# A nanobody against ribosome-binding factor A, swap by swap

An arginine projects from a helix near the N-terminus of bacterial ribosome-binding factor A, where the CDR2 and CDR3 loops of a nanobody both reach it. From there the site runs across the target's strands to its C-terminal helix.

Target sequence: MNGCSRVKRVGSLLRREISLVLRDRVKDPRVREVVVTGVDVSEDLRYARAYVSVMGSPQEQRDAIEGLNRASRFIRAELGRRLRIRRIPEIAFLRDTSFEYGAYIEELLRRVRGGG

Starting nanobody: QVQLQESGGGLVQPGSSLRLSCAASGFTFDDYLMHWVRQAPGKGPEWVSIIDPESIQTNYATSVKGRFSISRDNPSKTLYLQMNSLRPEDSAVYYCARQLGPAGTFTSGRRKIDYRGQGTQVTVSS

Here is the predicted structure of the unmutated complex.
């Protein structure tokens, strides 16, 4: 059994479906401007970590993550209505910090791997 | 081999609009989150915008929110940035960038962009 492929497929499905639920069903303005960048699902498919890119002031970013986690049970319930899978993981939302440090972006732009 | 090629830059007056394009090849474009990043002379690079593979979610730097719009056309493997109400401070080289790994894959590193194009120059001046 290819457990890694199954976990990756569920992660990819959840990233897309969480994105749709956030766009269509979650009305909290604090979480309207997030992008789900990846979902890491446990081997037993009981738990998932959803990483989100959040822009704004540090307070706005904290508020977004707090709002997402307060809505996690609602989001999971909505996923259950949308998906016909046996188990929807419990979801924790974590901030993806990669894009907020200029030094990391600057380092990546210095790399000579441009197209062509 | 991954290739990203930006186009559509130019010299324009304040208040003008431009549409940047980025042609992608050498990878499954449809599976990747994509970004725009810019770098002005004498400044460090600035993240501009992100779009997910399905165009469900987008986000923007505060400095461009409401004026810029990111989009993509997966059949043509092209990423776009519509820039309206351009200001002199928007002058920069604009880069199309790919996020490391197909969307939904776990990445433990802090480095999220793995490829960028050569850039296209946007100059906004009177």
């Amino acid at each position: 059994m290819n457990g890694c492929s199954r976990v990756k497929r569920v992660g990819s499905l959840l990233r897309r479906e969480i994105s749709l639920v956030l766009r269509d069903r979650v009305k909290d303005p604090r979480v309207r401007e997030v992008v789900v960048t990846g979902v890491d699902v446990s081997e037993d498919l009981r738990y998932a970590r959803a990483y989100v890119s959040v822009m704004g002031s540090p307070q706005e970013q904290r508020d977004a993550i707090e709002g997402l986690n307060r809505a996690s049970r609602f989001i999971r319930a909505e996923l259950g209505r949308r998906l016909r899978i046996r188990r929807i993981p419990e979801i924790a939302f974590l901030r993806d910090t990669s894009f907020e440090y200029g030094a990391y972006i600057e380092e990546l732009l210095r790399r000579v791997r441009g197209g062509g | 081999q991954v290739q990203l090629q930006e186009s559509g830059g130019g010299l324009v007056q304040p208040g003008s609009s431009l549409r940047l394009s980025c042609a992608a090849s050498g990878f499954t474009f449809d599976d990747y989150l994509m970004h725009w990043v810019r770098q002005a002379p004498g400044k460090g690079p600035e993240w501009v915008s992100i779009i997910d593979p399905e165009s469900i979610q987008t986000n923007y730097a505060t400095s461009v929110k409401g004026r810029f719009s990111i989009s993509r056309d997966n059949p043509s493997k092209t990423l776009y940035l519509q820039m309206n109400s351009l200001r002199p401070e928007d002058s920069a080289v604009y880069y199309c960038a790919r996020q490391l790994g197909p969307a939904g894959t776990f990445t433990s590193g802090r480095r999220k962009i793995d490829y960028r194009g050569q850039g296209t120059q946007v100059t906004v001046s009177s």

Every structure and binding verdict here comes from prediction, and none from measurement. Numbering is sequential along each chain and follows no antibody scheme. Each mutant is made from, and compared with, the parent sequence, meaning the best design so far.

## CDR3 and the target's C-terminal region

R110Y replaces a CDR3 arginine that hydrogen-bonds to target T97. Would you keep this mutant or drop it?

Result: Either way; predicted binding doesn't shift, and the parent sequence stands. The tyrosine only grazes target Y104, so the lost hydrogen bond seems to be worth little.

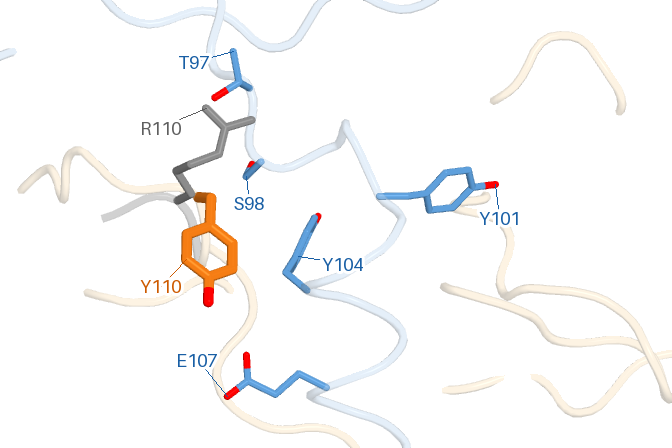
R110Y, with the old side chain in gray, the new one in orange, and target T97, S98, Y101, Y104 and E107 in blue. Throughout, dashed lines are the polar contacts of just the one model drawn; the text follows the consensus of the predictions, so the two can differ.

Y115A removes a ring at the end of CDR3 that rests against target R113. Can you tell whether it damages the modelled interface?

Result: No, binding is predicted to hold, and the parent sequence stays. The alanine brushes target L108, while binder I113 gains contact with target F99. The ring appears dispensable.

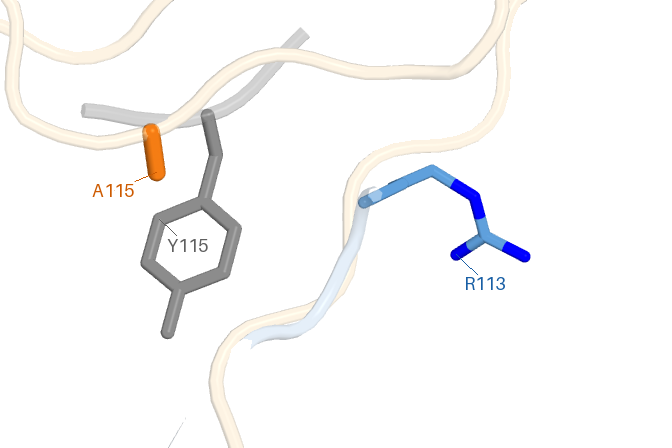
Y115A beside target R113.

## The loops facing the N-terminal helix and the strands

Q57F changes a CDR2 glutamine that lies against target S19 and V35 and hydrogen-bonds to S19 and the backbone of V34 and V36. Is predicted binding preserved, improved or reduced?

Result: Greatly reduced, and the swap is dropped. The binder cannot be placed reliably on the target, so there are no contacts to explain the loss. Possibly the rigid ring does not fit between helix and strand.

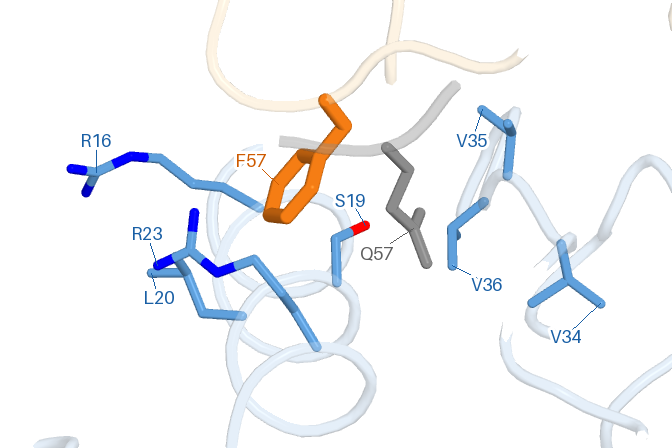
Q57F among target S19, L20, R23, V34, V35 and V36.

Assume E54W is introduced in CDR2, where the glutamate forms a salt bridge with target R15 and touches R16. Is binding predicted to drop?

Result: Yes, it is predicted to drop, so E54 stays. The tryptophan lies against the same arginines, binder L33 reaches target R15, and binder R111 meets target T37 and G38. The added contact apparently cannot replace a negative charge beside this basic helix.

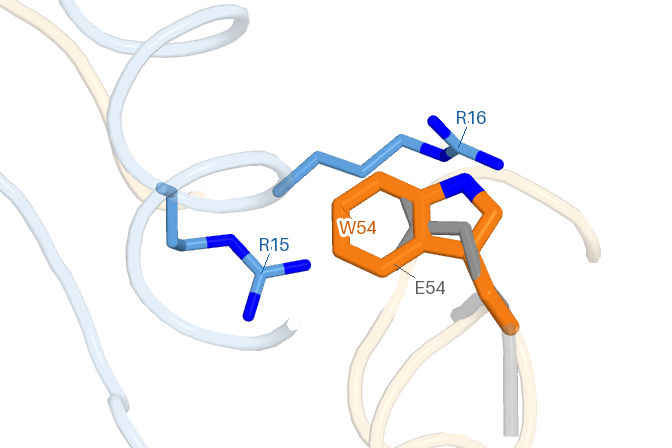
E54W beside target R15 and R16.

R111K alters a CDR3 arginine that sits near a like charge, the target's own R111. Would you keep this mutant or drop it?

Result: Either way; computed binding is about level, and the arginine stays. The lysine finds no lasting partner on the target. It preserves the positive charge, which may be why so little changes.

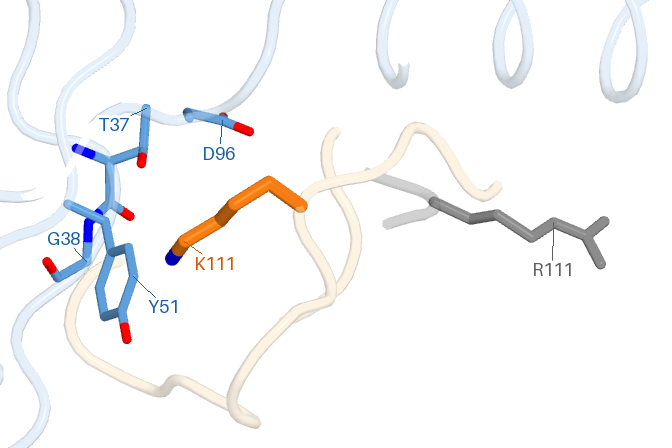
R111K, with the old binder laid onto the new pose, near target T37, G38, Y51 and D96.

I56Y enlarges a CDR2 side chain that leans on S19, L20 and R23 of the target helix. Does it damage the modelled interface?

Result: No, predicted binding holds, and the parent sequence is unchanged. The tyrosine covers the same residues. Binder Q57 loses its hydrogen bonds to target S19 and V36, while binder Q99 gains one to the backbone of target T37, so gains and losses may cancel.

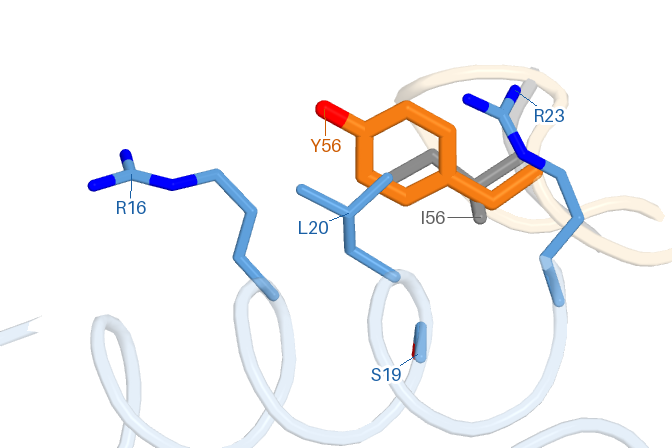
I56Y against target R16, S19, L20 and R23.

A103S adds a hydroxyl to a CDR3 alanine that touches target R15 and hydrogen-bonds through its backbone to target S12. Is predicted binding preserved, improved or reduced?

Result: Improved, and A103S joins the parent sequence. The serine gives up those contacts and only skims target K8 and D40, so its own contacts do not explain the gain. The loop may settle differently: binder Q99 bonds to the backbone of target T37, and binder F106 reaches target V41 and S42.

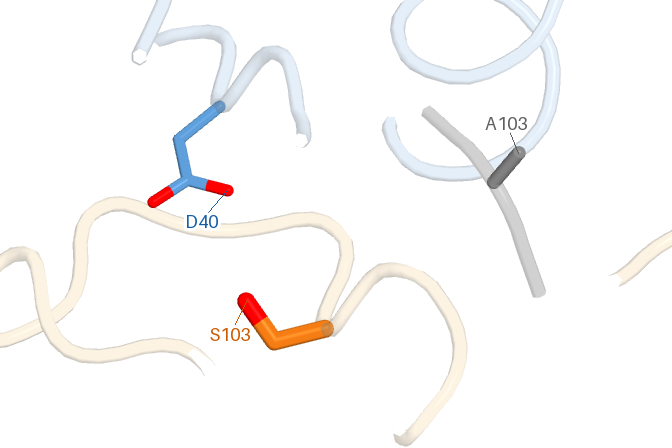
A103S, with the old binder laid onto the new pose, near target D40.

Assume Q57Y is introduced, replacing the CDR2 glutamine that still bonds to target S19 and the backbone of V34 and V36. Is binding predicted to drop?

Result: Yes, it is predicted to fall, and the swap is discarded. The tyrosine contacts target S19, R23, V34 and V35 and bonds to the R23 backbone. However, binder I56 loses target S19, and binder N59 trades its bond to target E33 for one to S53. As with phenylalanine, a ring here probably crowds the interface.

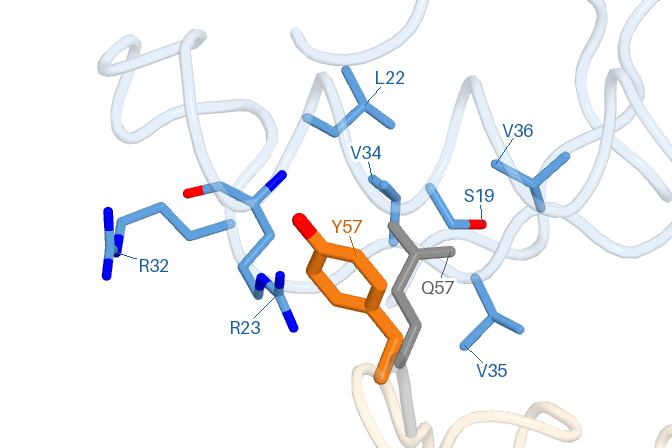
Q57Y among target S19, L22, R23, V34, V35 and V36.

T107A trims a CDR3 threonine in faint contact with D40 on a target strand. Would you keep this mutant or drop it?

Result: Either way; predicted binding hardly moves, and T107 stays. The alanine has no consistent target contact, and binder K112 parts from target Y104. Position 107 looks peripheral.

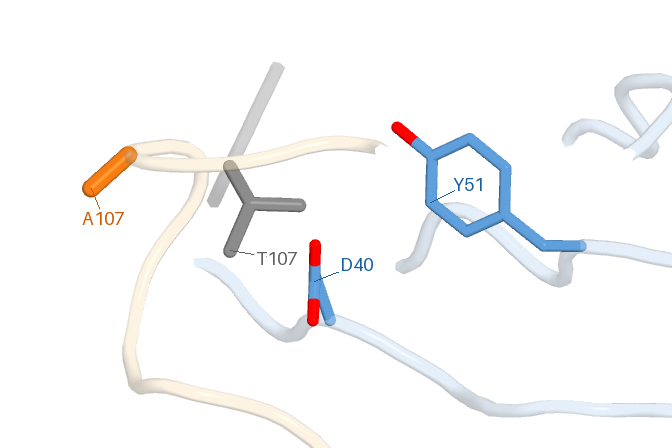
T107A near target D40 and Y51.

F106A strips a CDR3 ring that spreads over target D40, V41, S42, Y47, A48 and R49. Can you tell whether it damages the modelled interface?

Result: No, it is predicted to benefit binding, and F106A is carried forward with A103S. The alanine scarcely reaches target D40, but binder S103 now meets target S12 and bonds through its backbone to R15, while binder T105 also meets S12. Despite its broad contact, the ring may have been holding the loop away from the helix.

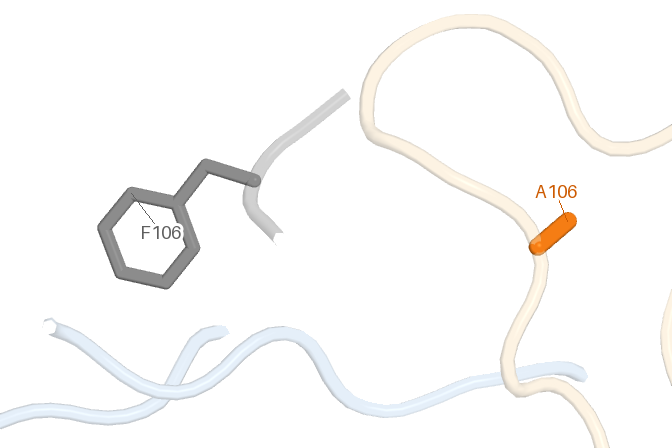
F106A, with the old binder laid onto the new pose and no target residue close enough to draw.

Q57A removes the CDR2 amide that hydrogen-bonds to target S19, V34 and V36. Is predicted binding preserved, improved or reduced?

Result: Improved, so Q57A enters the parent sequence. The alanine keeps contact with target V35, binder S103 gains a hydrogen bond to target S12, and binder T105 reaches target K8. Together with the aromatic mutants, this suggests a tight spot where small size matters more than hydrogen bonding.

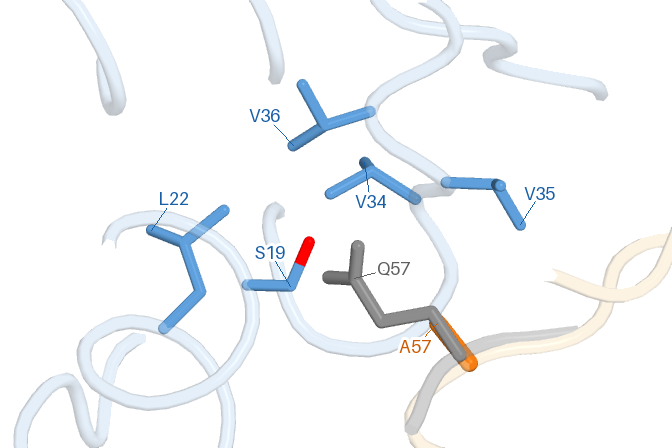
Q57A among target S19, L22, V34, V35 and V36.

## Along the strands and the C-terminal helix

Assume K112G is introduced, deleting a CDR3 side chain that lies along Y104 of the target's C-terminal helix. Is binding predicted to drop?

Result: No, it is predicted to stay level, and K112 remains. The glycine lightly touches target S98, F99, Y104 and L108. Binder S103 and R111 lose hydrogen bonds to target S12 and S98, respectively, at no evident cost. The lysine seems to contribute little.

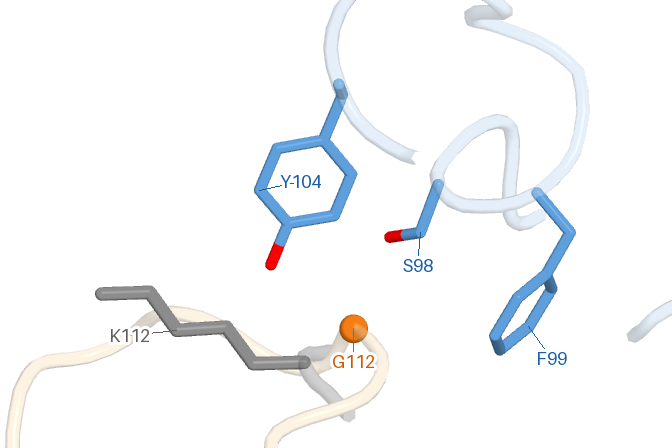
K112G near target S98, F99 and Y104.

G109Y puts a ring on a CDR3 glycine that just reaches target strand residues D40 and Y51. Would you keep this mutant or drop it?

Result: Drop it; predicted binding suffers. The tyrosine presses against D40 and Y51, but binder S103 loses contacts with target S12 and R15, and binder T105 leaves target K8. Bulk facing the strands probably draws CDR3 off the helix, much as inferred for F106.

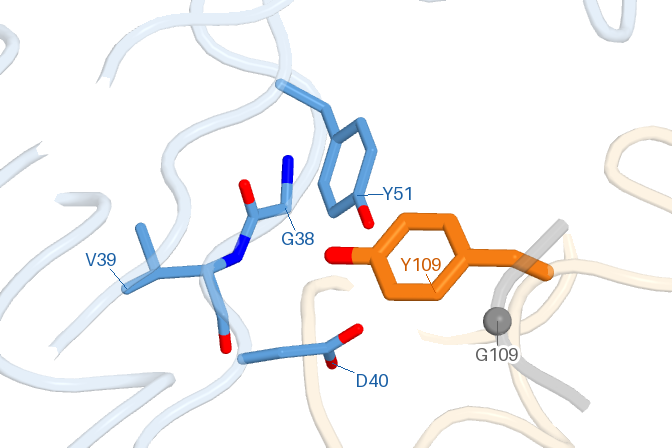
G109Y against target G38, V39, D40 and Y51.

D52T changes a CDR2 aspartate that, in this parent sequence, makes only glancing contact with target R15 and S19. Does it damage the modelled interface?

Result: Yes, binding is expected to suffer, so D52 stays. The threonine sits loosely by target R15, V35 and V36. Binder W47 loses target M55, binder I56 loses target R23, and binder S103 loses its bond to target S12. Removing a charge near R15, or adding a branched side chain, may shift the whole pose.

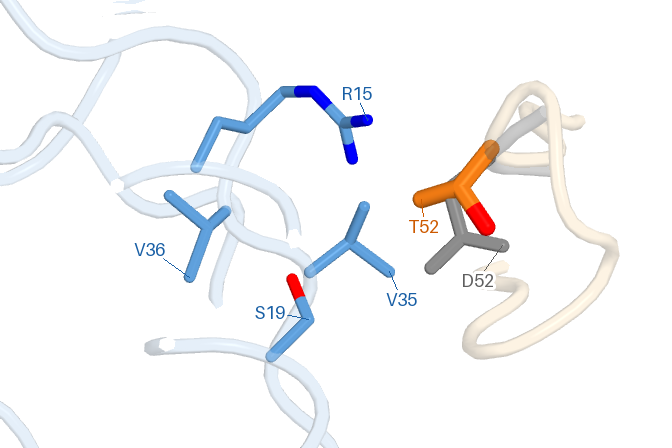
D52T near target R15, S19, V35 and V36.

N59F replaces a CDR2 asparagine that hydrogen-bonds to the backbone of target E33 and S53 and touches M55. Is predicted binding preserved, improved or reduced?

Result: Sharply reduced, and N59 is retained. The ring contacts target E33, V35, V54 and M55 but cannot supply those hydrogen bonds. Although binder D52 gains a salt bridge to target R15, binder R111 loses one to target D40, and binder W47 leaves target F99. A compact polar group here probably helps align the wider interface.

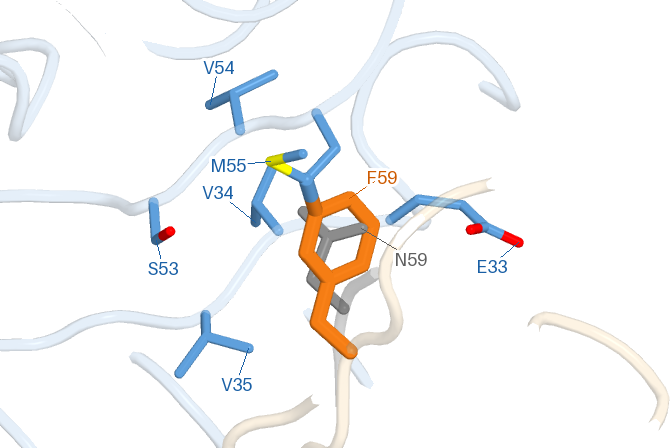
N59F among target E33, V34, V35, S53, V54 and M55.

Assume K112E is introduced, reversing the charge of the CDR3 lysine beside target Y104. Is binding predicted to drop?

Result: No, it is predicted to stay about the same, and the parent sequence stands. The glutamate rests on target L108, and binder R111 loses touch with target G38. With lysine, glycine and glutamate all comparable, neither charge nor length appears to matter much here.

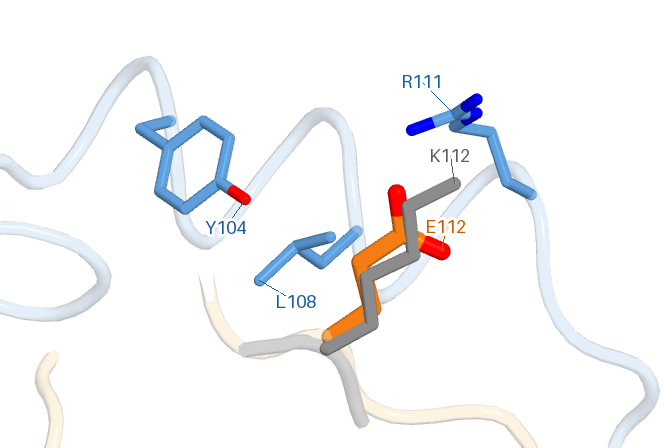
K112E near target Y104, L108 and R111.

## The whole interface

The best design combines Q57A, A103S and F106A, and is predicted to bind far better than the starting nanobody, with a confidently modelled interface.

Its sequence: QVQLQESGGGLVQPGSSLRLSCAASGFTFDDYLMHWVRQAPGKGPEWVSIIDPESIATNYATSVKGRFSISRDNPSKTLYLQMNSLRPEDSAVYYCARQLGPSGTATSGRRKIDYRGQGTQVTVSS

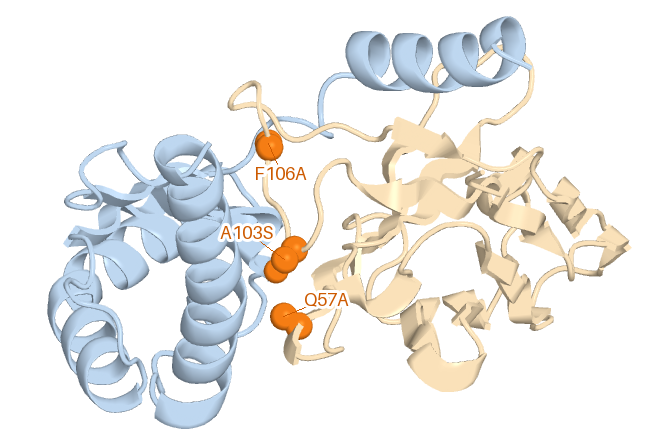
The final complex, with the target in pale blue, the binder in pale orange, and the side chains changed by Q57A, A103S and F106A as orange spheres.

At the target's N-terminal helix, the predictions favor acidic and small polar partners. Binder E54 pairs with target R15, binder D52 is preferred over threonine nearby, and binder S103 hydrogen-bonds to target S12 and R15. Binder position 56 covers target S19, L20 and R23 with either isoleucine or tyrosine.

Toward the strands, they favor compact binder residues: alanine at 57 and 106, glycine at 109, and at 59 an asparagine that bonds to the target backbone. Aromatic rings fare worse at all these positions, even where they add local contact.

The nanobody framework supplies further contact, with P45 and Y95 on target L109 and W47 on target M55 and F99, although no mutant tests these. Binder R111 ends up paired with target D40, but its lysine swap predates that contact. Binder positions 107, 110, 112 and 115 tolerate the swaps tried. Overall, the predictions favor keeping negative charge near target R15, preserving the hydrogen bonds of binder N59, and avoiding bulk where the loops meet the strands.